# Editing a minibinder against an RTX toxin-activating acyltransferase

The starting design is an 86-residue minibinder that lays a long N-terminal loop across its target, an RTX toxin-activating lysine-acyltransferase from Alphaproteobacteria. All structures and outcomes here are computed, and none has been confirmed by experiment.

Target: MSGSKKDRSLPDVSAAVSNGSGQSGLEALSSSERIGDARKIASETNDIKPTVSHMLGEVTWLLSQSPTHKHFAIGDLEWLVMPAILLEQFRVFHGPKQPLGFALWASFSEEAEKRFKEQVAAGHGARLRPDDWRSGDRLWLIELVAPFATPENKLNEAMLADLIDNVFKDRKFKLHLIDPSTGEREEKEIGG

Starting design: GWQIASPAFEYGNLAPKVLYKKLKKDAKKFLSKKDAKRLIKLLEKAYSKGDDDALGLLAYRFSNVIFDVINGEDTSDSLADLFADE

The two are predicted to dock like this:
């Protein structure tokens, strides 16, 4: 039972995040409890929702910190991340001072899932069409990028646990795992 | 244990040792003997120096060649880009 241990069970992310947001409005509300202008603080809470450009900025910075992702062209962002950001099918994980990683997921139709699996099996990775990202109800974790992850800090594991507990919850979803010794992929289903 | 794969980018999230081994294997799979030898030489140079940035750049450029090969596209530009710093 982990309801009271959110910070101990998750990577260095502050409070609960909204769907598609790595920020929390809870601390702004906490400061209003110190006898402030409630109308002003409510307005500030309403204004703290991150914009698309803010979230793209954090995701792009995280890509730039990954040796394998930093070389993507700006034009690649259109297929790589933008559909997920616009659909709010993403989560950015923060430590105390900076973003630490992000996740993207898709909800496929049967046809989109089949095409996705065929592209992955062909060995060139999958470039999802914008319409594929929310084409049906077959949930897949598409990206989990954590440039600062180490075996010691277990950031990848903490990010995945957070997605299971707070984003996917009782919904089953699929992902691919990599065997670290070979680089070979294994399809896995979690939840349900 | 296992790590999370990046389906959108074949080489994403791979540790340098795994990335290097997989790139060499794929070079032989997708390229001519001549071009595979050229790429493997670049990969060995980057890996032996611990130059993860160079290894990642080669991975990205090579993924564009692979994309062209699999989709039946002309590879002239992507191959030139792959070997641009040779």
């Amino acid at each position: 039972m982990s309801g009271s241990k959110k910070d101990r069970s998750l990577p260095d992310v502050s409070a609960a995040v909204s769907n598609g947001s790595g920020q929390s409005g809870l601390e702004a509300l906490s400061s209003s409890e110190r006898i402030g202008d409630a109308r002003k603080i409510a307005s500030e809470t309403n204004d703290i929702k991150p914009t698309v450009s803010h979230m793209l900025g954090e995701v792009t910075w995280l890509l730039s910190q990954s040796p394998t992702h930093k070389h993507f062209a700006i034009g690649d962002l259109e297929w790589l991340v933008m559909p997920a950001i616009l659909l709010e099918q993403f989560r950015v994980f923060h430590g105390p001072k900076q973003p630490l990683g992000f996740a993207l997921w898709a909800s496929f139709s049967e046809e989109a899932e089949k095409r996705f699996k065929e592209q992955v099996a062909a060995g060139h990775g999958a470039r999802l069409r914008p319409d594929d990202w929310r084409s049906g109800d077959r949930l897949w974790l598409i990206e989990l990028v954590a440039p600062f992850a180490t075996p010691e800090n277990k950031l990848n594991e903490a990010m995945l646990a957070d997605l299971i507990d707070n984003v996917f919850k009782d919904r089953k979803f699929k992902l691919h795992l990599i065997d670290p010794s070979t680089g070979e992929r294994e399809e896995k289903e979690i939840g349900g | 244990g296992w790590q999370i794969a990046s389906p959108a980018f074949e080489y994403g999230n791979l540790a340098p040792k795994v990335l290097y081994k997989k790139l060499k294997k794929d070079a032989k799979k997708f390229l001519s003997k001549k071009d595979a030898k050229r790429l493997i030489k670049l990969l060995e140079k980057a890996y032996s120096k611990g130059d993860d940035d160079a290894l990642g750049l080669l991975a990205y450029r090579f993924s564009n060649v692979i994309f062209d090969v699999i989709n039946g596209e002309d590879t002239s530009d992507s191959l030139a880009d792959l070997f641009a710093d040779e």

The binder's loop pairs its backbone with target His176, Ile178 and Ala126, while binder Glu10 forms a salt bridge with target Arg185. The binder's third helix runs past target Lys70 to Asp76 and on to His124 and Arg127. Below, edited residues are always the binder's, and the partners they touch are the target's.

## 1. Asparagine 64 to glutamine

Asn64, in the third helix, hydrogen-bonds to target Arg127. Lengthening it to glutamine leaves the predicted hold on the target tighter, and this candidate becomes the working design.

Gln64 has no steady partner in this model. Binder Asp53 gains a hydrogen bond to target His71 and binder Tyr60 loses one to the Ala73 backbone, so the contacts offer no clear explanation.

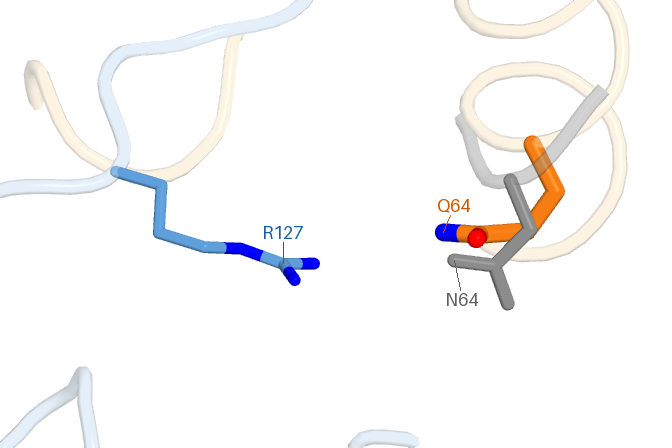
Asparagine 64 to glutamine near target Arg127, with the old side chain gray, the new one orange and target residues blue. These views use one predicted model apiece and draw its polar contacts as dashes; the discussion ignores those that don't recur across predictions.

## 2. Phenylalanine 30 to glutamine, isoleucine 70 to phenylalanine

Phe30, in the first helix, grazes target Ala122; Ile70, in the third, rests on Ala122 and His124. With both edits, the modelled interaction is essentially undisturbed, and neither is kept. The new side chains have the same partners, suggesting tolerant positions.

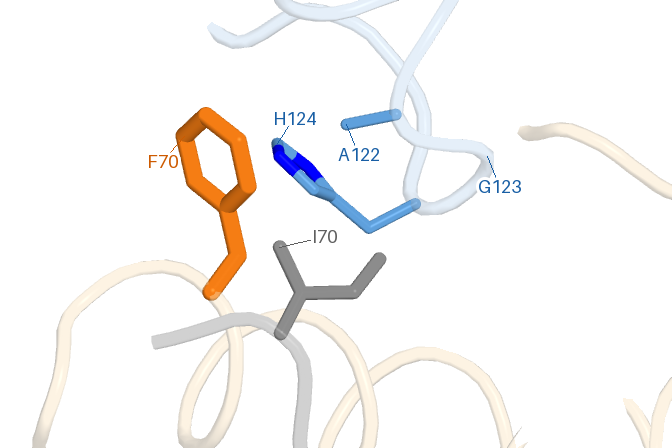
Isoleucine 70 to phenylalanine beside target Ala122, Gly123 and His124.

## 3. Serine 6 to methionine, phenylalanine 9 to leucine

In the loop, Ser6 hydrogen-bonds to target Glu143, Phe9 lies against Thr68 and Phe72, and both backbones bond to Arg185. Predicted binding after these edits is far worse than that of the working design, and both are dropped.

Leu9 keeps the packing partners and Met6 meets His69, but those hydrogen bonds disappear. Losing the serine hydroxyl is a plausible cause, though the pair cannot be separated.

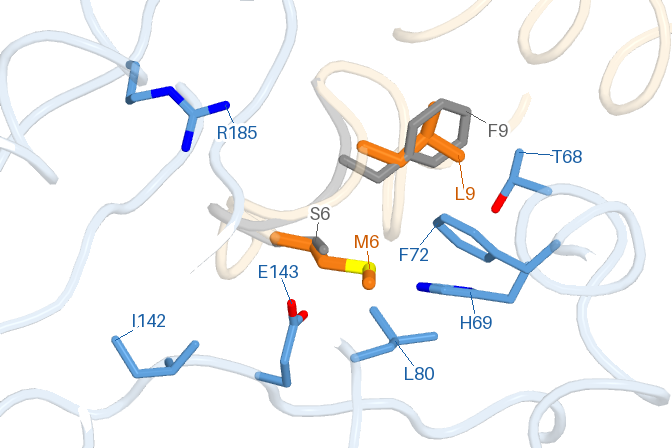
Serine 6 to methionine and phenylalanine 9 to leucine, with target Thr68, His69, Phe72, Glu143 and Arg185.

## 4. Glutamine 3 to asparagine

Gln3, in the loop, pairs its backbone with target Ile178. If it is shortened to asparagine, the binder is expected to bind about equally well, so Gln3 stays. Asn3 keeps the bond and also leans on Ile178; a main-chain contact probably cares little about side-chain length.

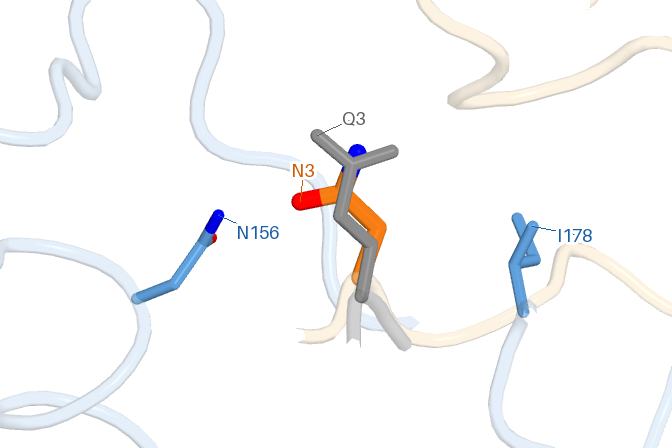
Glutamine 3 to asparagine, with target Asn156 and Ile178.

## 5. Tryptophan 2 to tyrosine

Trp2, near the chain's start, spreads over target Leu177 to Pro180 and Glu186. Tyrosine leaves the computed hold much as it was and is not adopted. The smaller ring touches only Leu177, which suggests that the indole's wider coverage adds little.

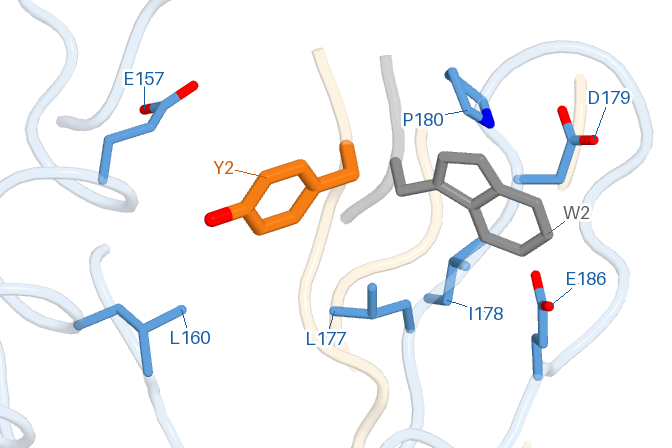
Tryptophan 2 to tyrosine, with target Leu177 to Pro180 and Glu186.

## 6. Alanine 5 to isoleucine, tyrosine 60 to aspartate

Ala5, in the loop, pairs its backbone with target His176 and touches Ile178 and Arg185. Tyr60, in the third helix, sits against His71 and Phe72 and hydrogen-bonds to Asp76. These edits severely undermine the predicted interaction and are discarded.

Ile5 keeps the backbone bond and trades Arg185 for Leu177. Asp60 loses Phe72 and puts a negative charge beside Asp76. That repulsion looks the likelier culprit, although isoleucine may contribute.

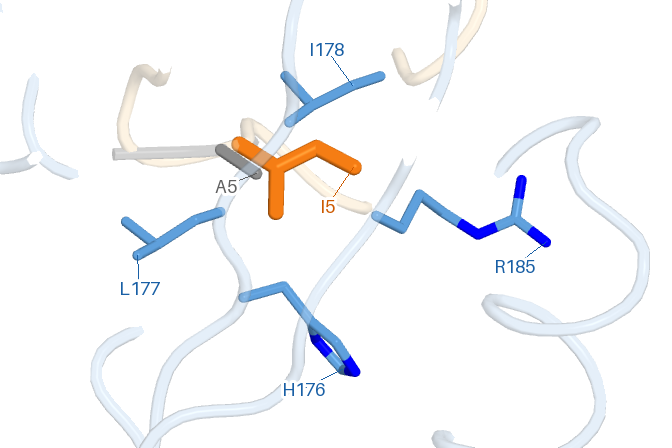
Alanine 5 to isoleucine, with target His176, Leu177, Ile178 and Arg185.

## 7. Phenylalanine 9 to methionine

Phe9, resting on target Thr68 and Phe72, now changes alone. Computed binding after this edit is far better than that of the working design, and Met9 is carried forward.

Methionine touches the same two residues. The backbone bonds from binder positions 6 and 9 to Arg185 go, while binder Trp2 reaches Glu184 and Arg185, and Gln3 reaches Pro180. Perhaps a flexible, unbranched side chain lets the whole loop settle more comfortably.

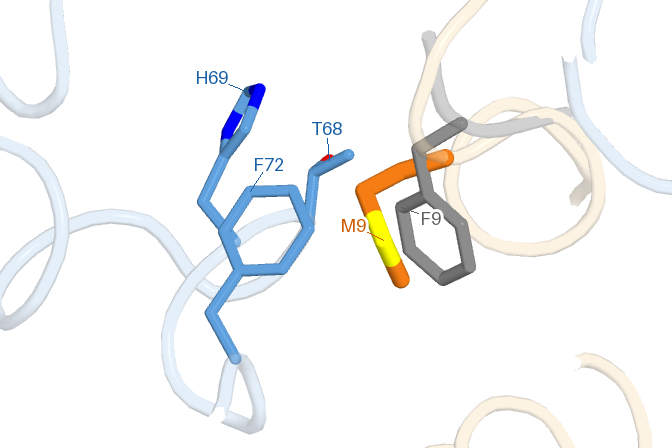
Phenylalanine 9 to methionine, with target Thr68, His69 and Phe72.

## 8. Tyrosine 11 to arginine, serine 63 to leucine

Tyr11, in the loop, lies on target His124, which Ser63 of the third helix only brushes. If both edits are made, the binder is predicted to bind far worse, so the working design stands.

Arg11 hydrogen-bonds to His124 and Leu63 presses against it, but binder Glu10 loses Gly123 and His124, and binder Ala15 loses Pro180. Crowding around the histidine may displace the loop, with either edit responsible.

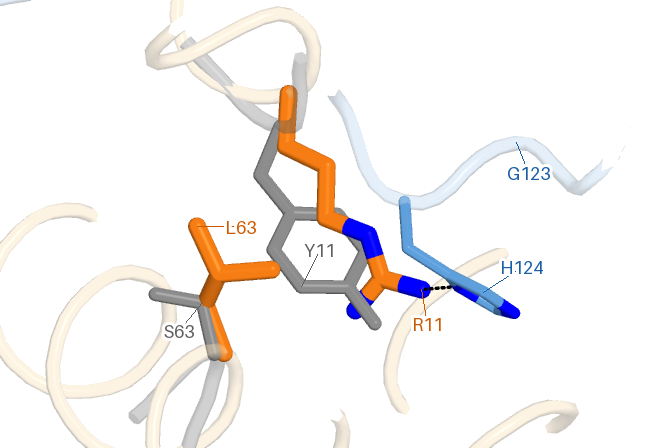
Tyrosine 11 to arginine and serine 63 to leucine, with target Gly123 and His124.

## 9. Alanine 8 to aspartate

The loop's Ala8 nestles against target Trp79 and Leu80. With aspartate there, the modelled interaction is weakened, and alanine is retained.

Asp8 keeps both contacts and adds a hydrogen bond to His69, but lies close to Glu143. Placing a carboxylate between hydrophobic residues and another acid probably costs more than the bond repays.

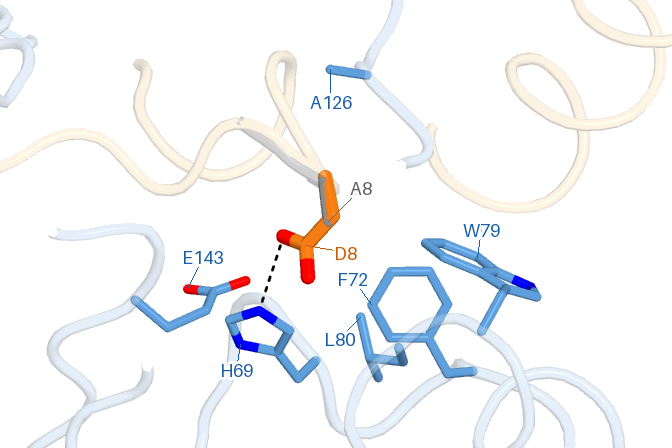
Alanine 8 to aspartate, with target His69, Trp79, Leu80 and Glu143.

## 10. Alanine 5 to glutamine, alanine 8 to leucine

Ala5 now touches target His176 and Ile178, and Ala8 still meets Trp79 and Leu80. Predicted binding after enlarging both falls far below that of the working design, and neither edit survives.

Gln5 keeps its contacts and adds Arg185, whereas Leu8 loses Trp79 and binder Ser6 loses a hydrogen bond to His69. Position 8 may have little room, which would also fit the aspartate result, but glutamine's share is unknown.

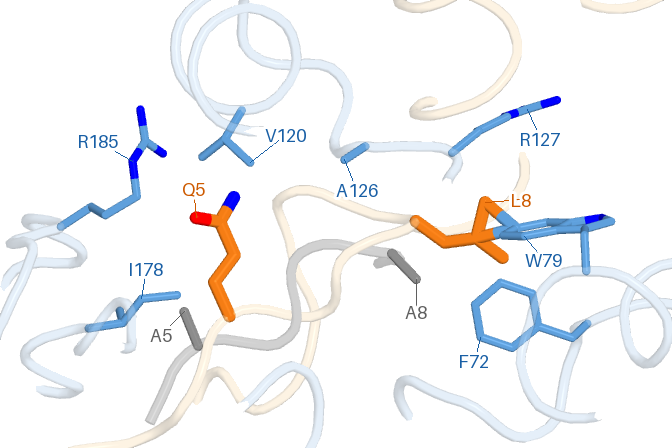
Alanine 8 to leucine and alanine 5 to glutamine, with target Phe72, Trp79, Ile178 and Arg185.

## 11. Alanine 5 to leucine, asparagine 13 to glutamine

Both loop residues touch target Ile178, and Ala5 also holds His176. Together the edits leave the predicted grip tighter, and both join the working design.

Leu5 preserves the backbone bond and extends to Val120, while Gln13 only skims Thr68, Ile178 and Pro180. Binder Glu10 also settles against Ile178 and Arg185. Leucine's added hydrophobic contact is an attractive explanation, but neither edit is tested alone.

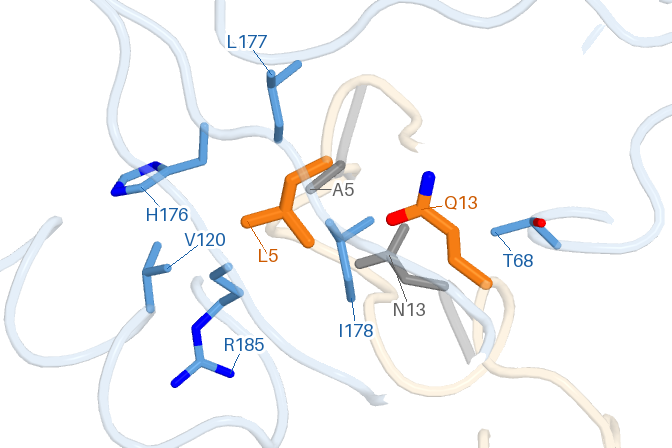
Alanine 5 to leucine and asparagine 13 to glutamine, with target Thr68, Val120, His176 and Ile178.

## 12. Glutamine 3 to arginine, glycine 56 to arginine

Gln3 bonds to the target's Ile178 backbone and touches Pro180; Gly56, in the third helix, hardly reaches His71. With two arginines, the binder is expected to bind about as well, and neither is taken up.

Arg3 reproduces the glutamine's contacts. Arg56 finds Pro67 while binder Leu57 loses its backbone bond to His71, possibly an even trade.

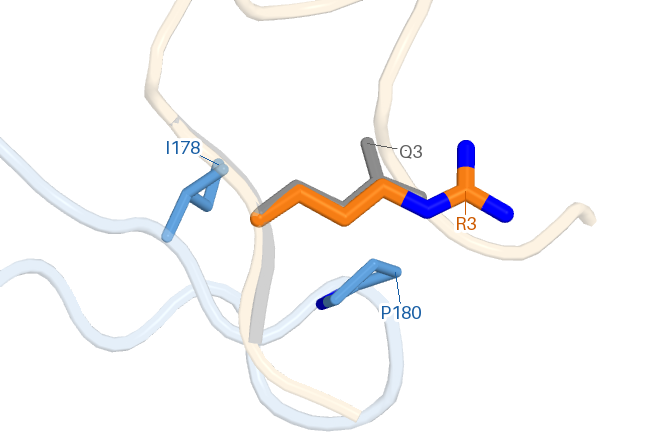
Glutamine 3 to arginine, with target Ile178 and Pro180.

## 13. Tyrosine 60 to phenylalanine

Tyr60 at this stage lies against target His71, Phe72 and Asp76, hydrogen-bonding to Asp76 and the Ala73 backbone. Removing its hydroxyl leaves the computed hold looser, so tyrosine stays.

Phe60 still covers His71 and Phe72 but makes neither bond, and binder Asp53 loses its salt bridge to Lys70. The hydroxyl probably helps anchor the helix, consistent with the earlier candidate carrying aspartate here.

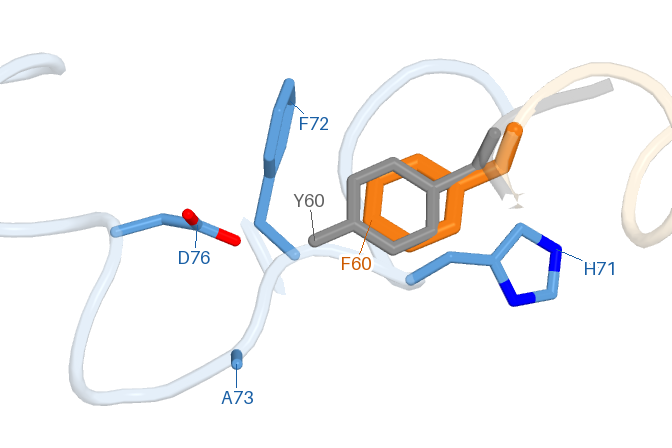
Tyrosine 60 to phenylalanine, with target His71, Phe72, Ala73 and Asp76.

## 14. Isoleucine 70 to leucine

Ile70 rests on target His124. The swap to leucine has no appreciable effect on the predicted interaction and is not kept. Leu70 makes only glancing contact with the histidine; taken with the phenylalanine variant, this suggests that exact shape matters little here.

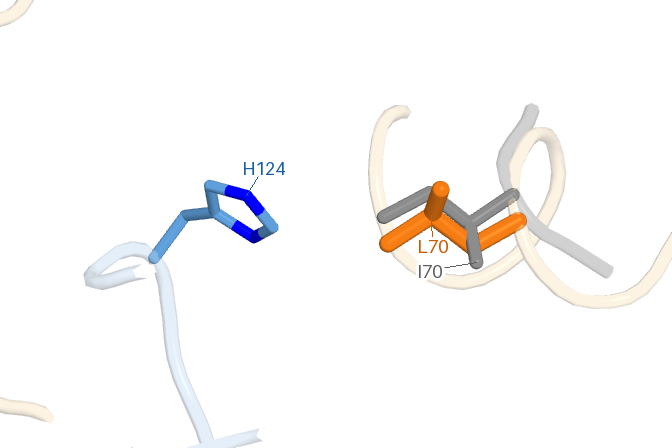
Isoleucine 70 to leucine beside target His124.

## 15. Proline 7 to isoleucine, phenylalanine 67 to leucine

Pro7, in the loop, sits on target Phe116 and Ile142 and pairs its backbone with Ala126. Phe67, in the third helix, lies against Arg127. Modelled binding after both edits is far worse than that of the working design, and they are dropped.

Ile7 keeps the proline's contacts and adds a backbone bond to Glu143, but Leu67 scarcely reaches Arg127 and binder Leu5 loses Val120. The cost may lie in losing proline's rigidity, the aromatic face against arginine, or both.

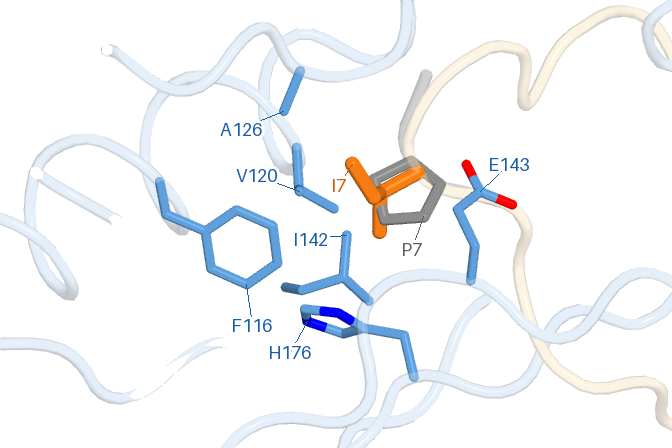
Proline 7 to isoleucine, with target Phe116, Val120, Ala126, Ile142 and Glu143.

## The final design and what the target wants

The best design is candidate 11, predicted to bind far better than the start, with a confidently modelled interface. It carries alanine 5 to leucine, phenylalanine 9 to methionine, asparagine 13 to glutamine and asparagine 64 to glutamine.

Final design: GWQILSPAMEYGQLAPKVLYKKLKKDAKKFLSKKDAKRLIKLLEKAYSKGDDDALGLLAYRFSQVIFDVINGEDTSDSLADLFADE

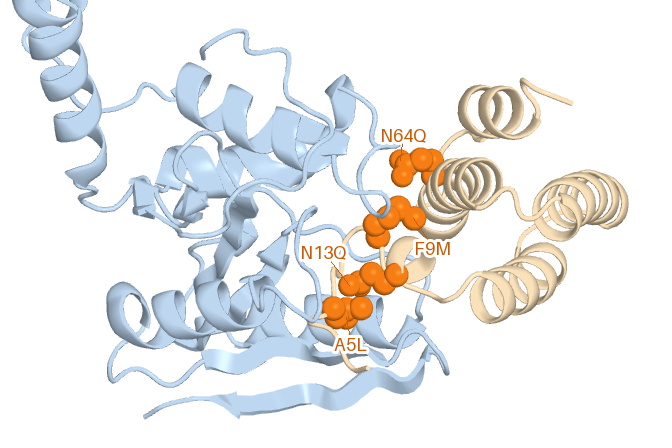
The final complex, with the target pale blue, the binder pale orange and the side chains that differ from the start as orange spheres.

The predictions favor a binder loop whose backbone pairs with target His176, Ile178 and Ala126. The clearest gain comes from flexible, hydrophobic Met9 against Thr68 and Phe72, and small, uncharged Ala8 suits Trp79. Paired edits give more tentative support to Leu5 reaching Val120, Ser6 bonding to His69 and Glu143, Pro7 on Phe116 and Ile142, and Tyr11 on His124.

On the third helix, they favor Tyr60, with its ring on target His71 and Phe72 and its hydroxyl toward Asp76. They also favor Gln64, which does hydrogen-bond to Arg127 in the final model, and possibly aromatic Phe67. Binder positions 2, 3, 30, 56 and 70 tolerate the replacements tried. The predictions argue against acids near target Asp76 or Glu143, against removing the Tyr60 hydroxyl and, less certainly, against bulk at binder positions 6 and 8.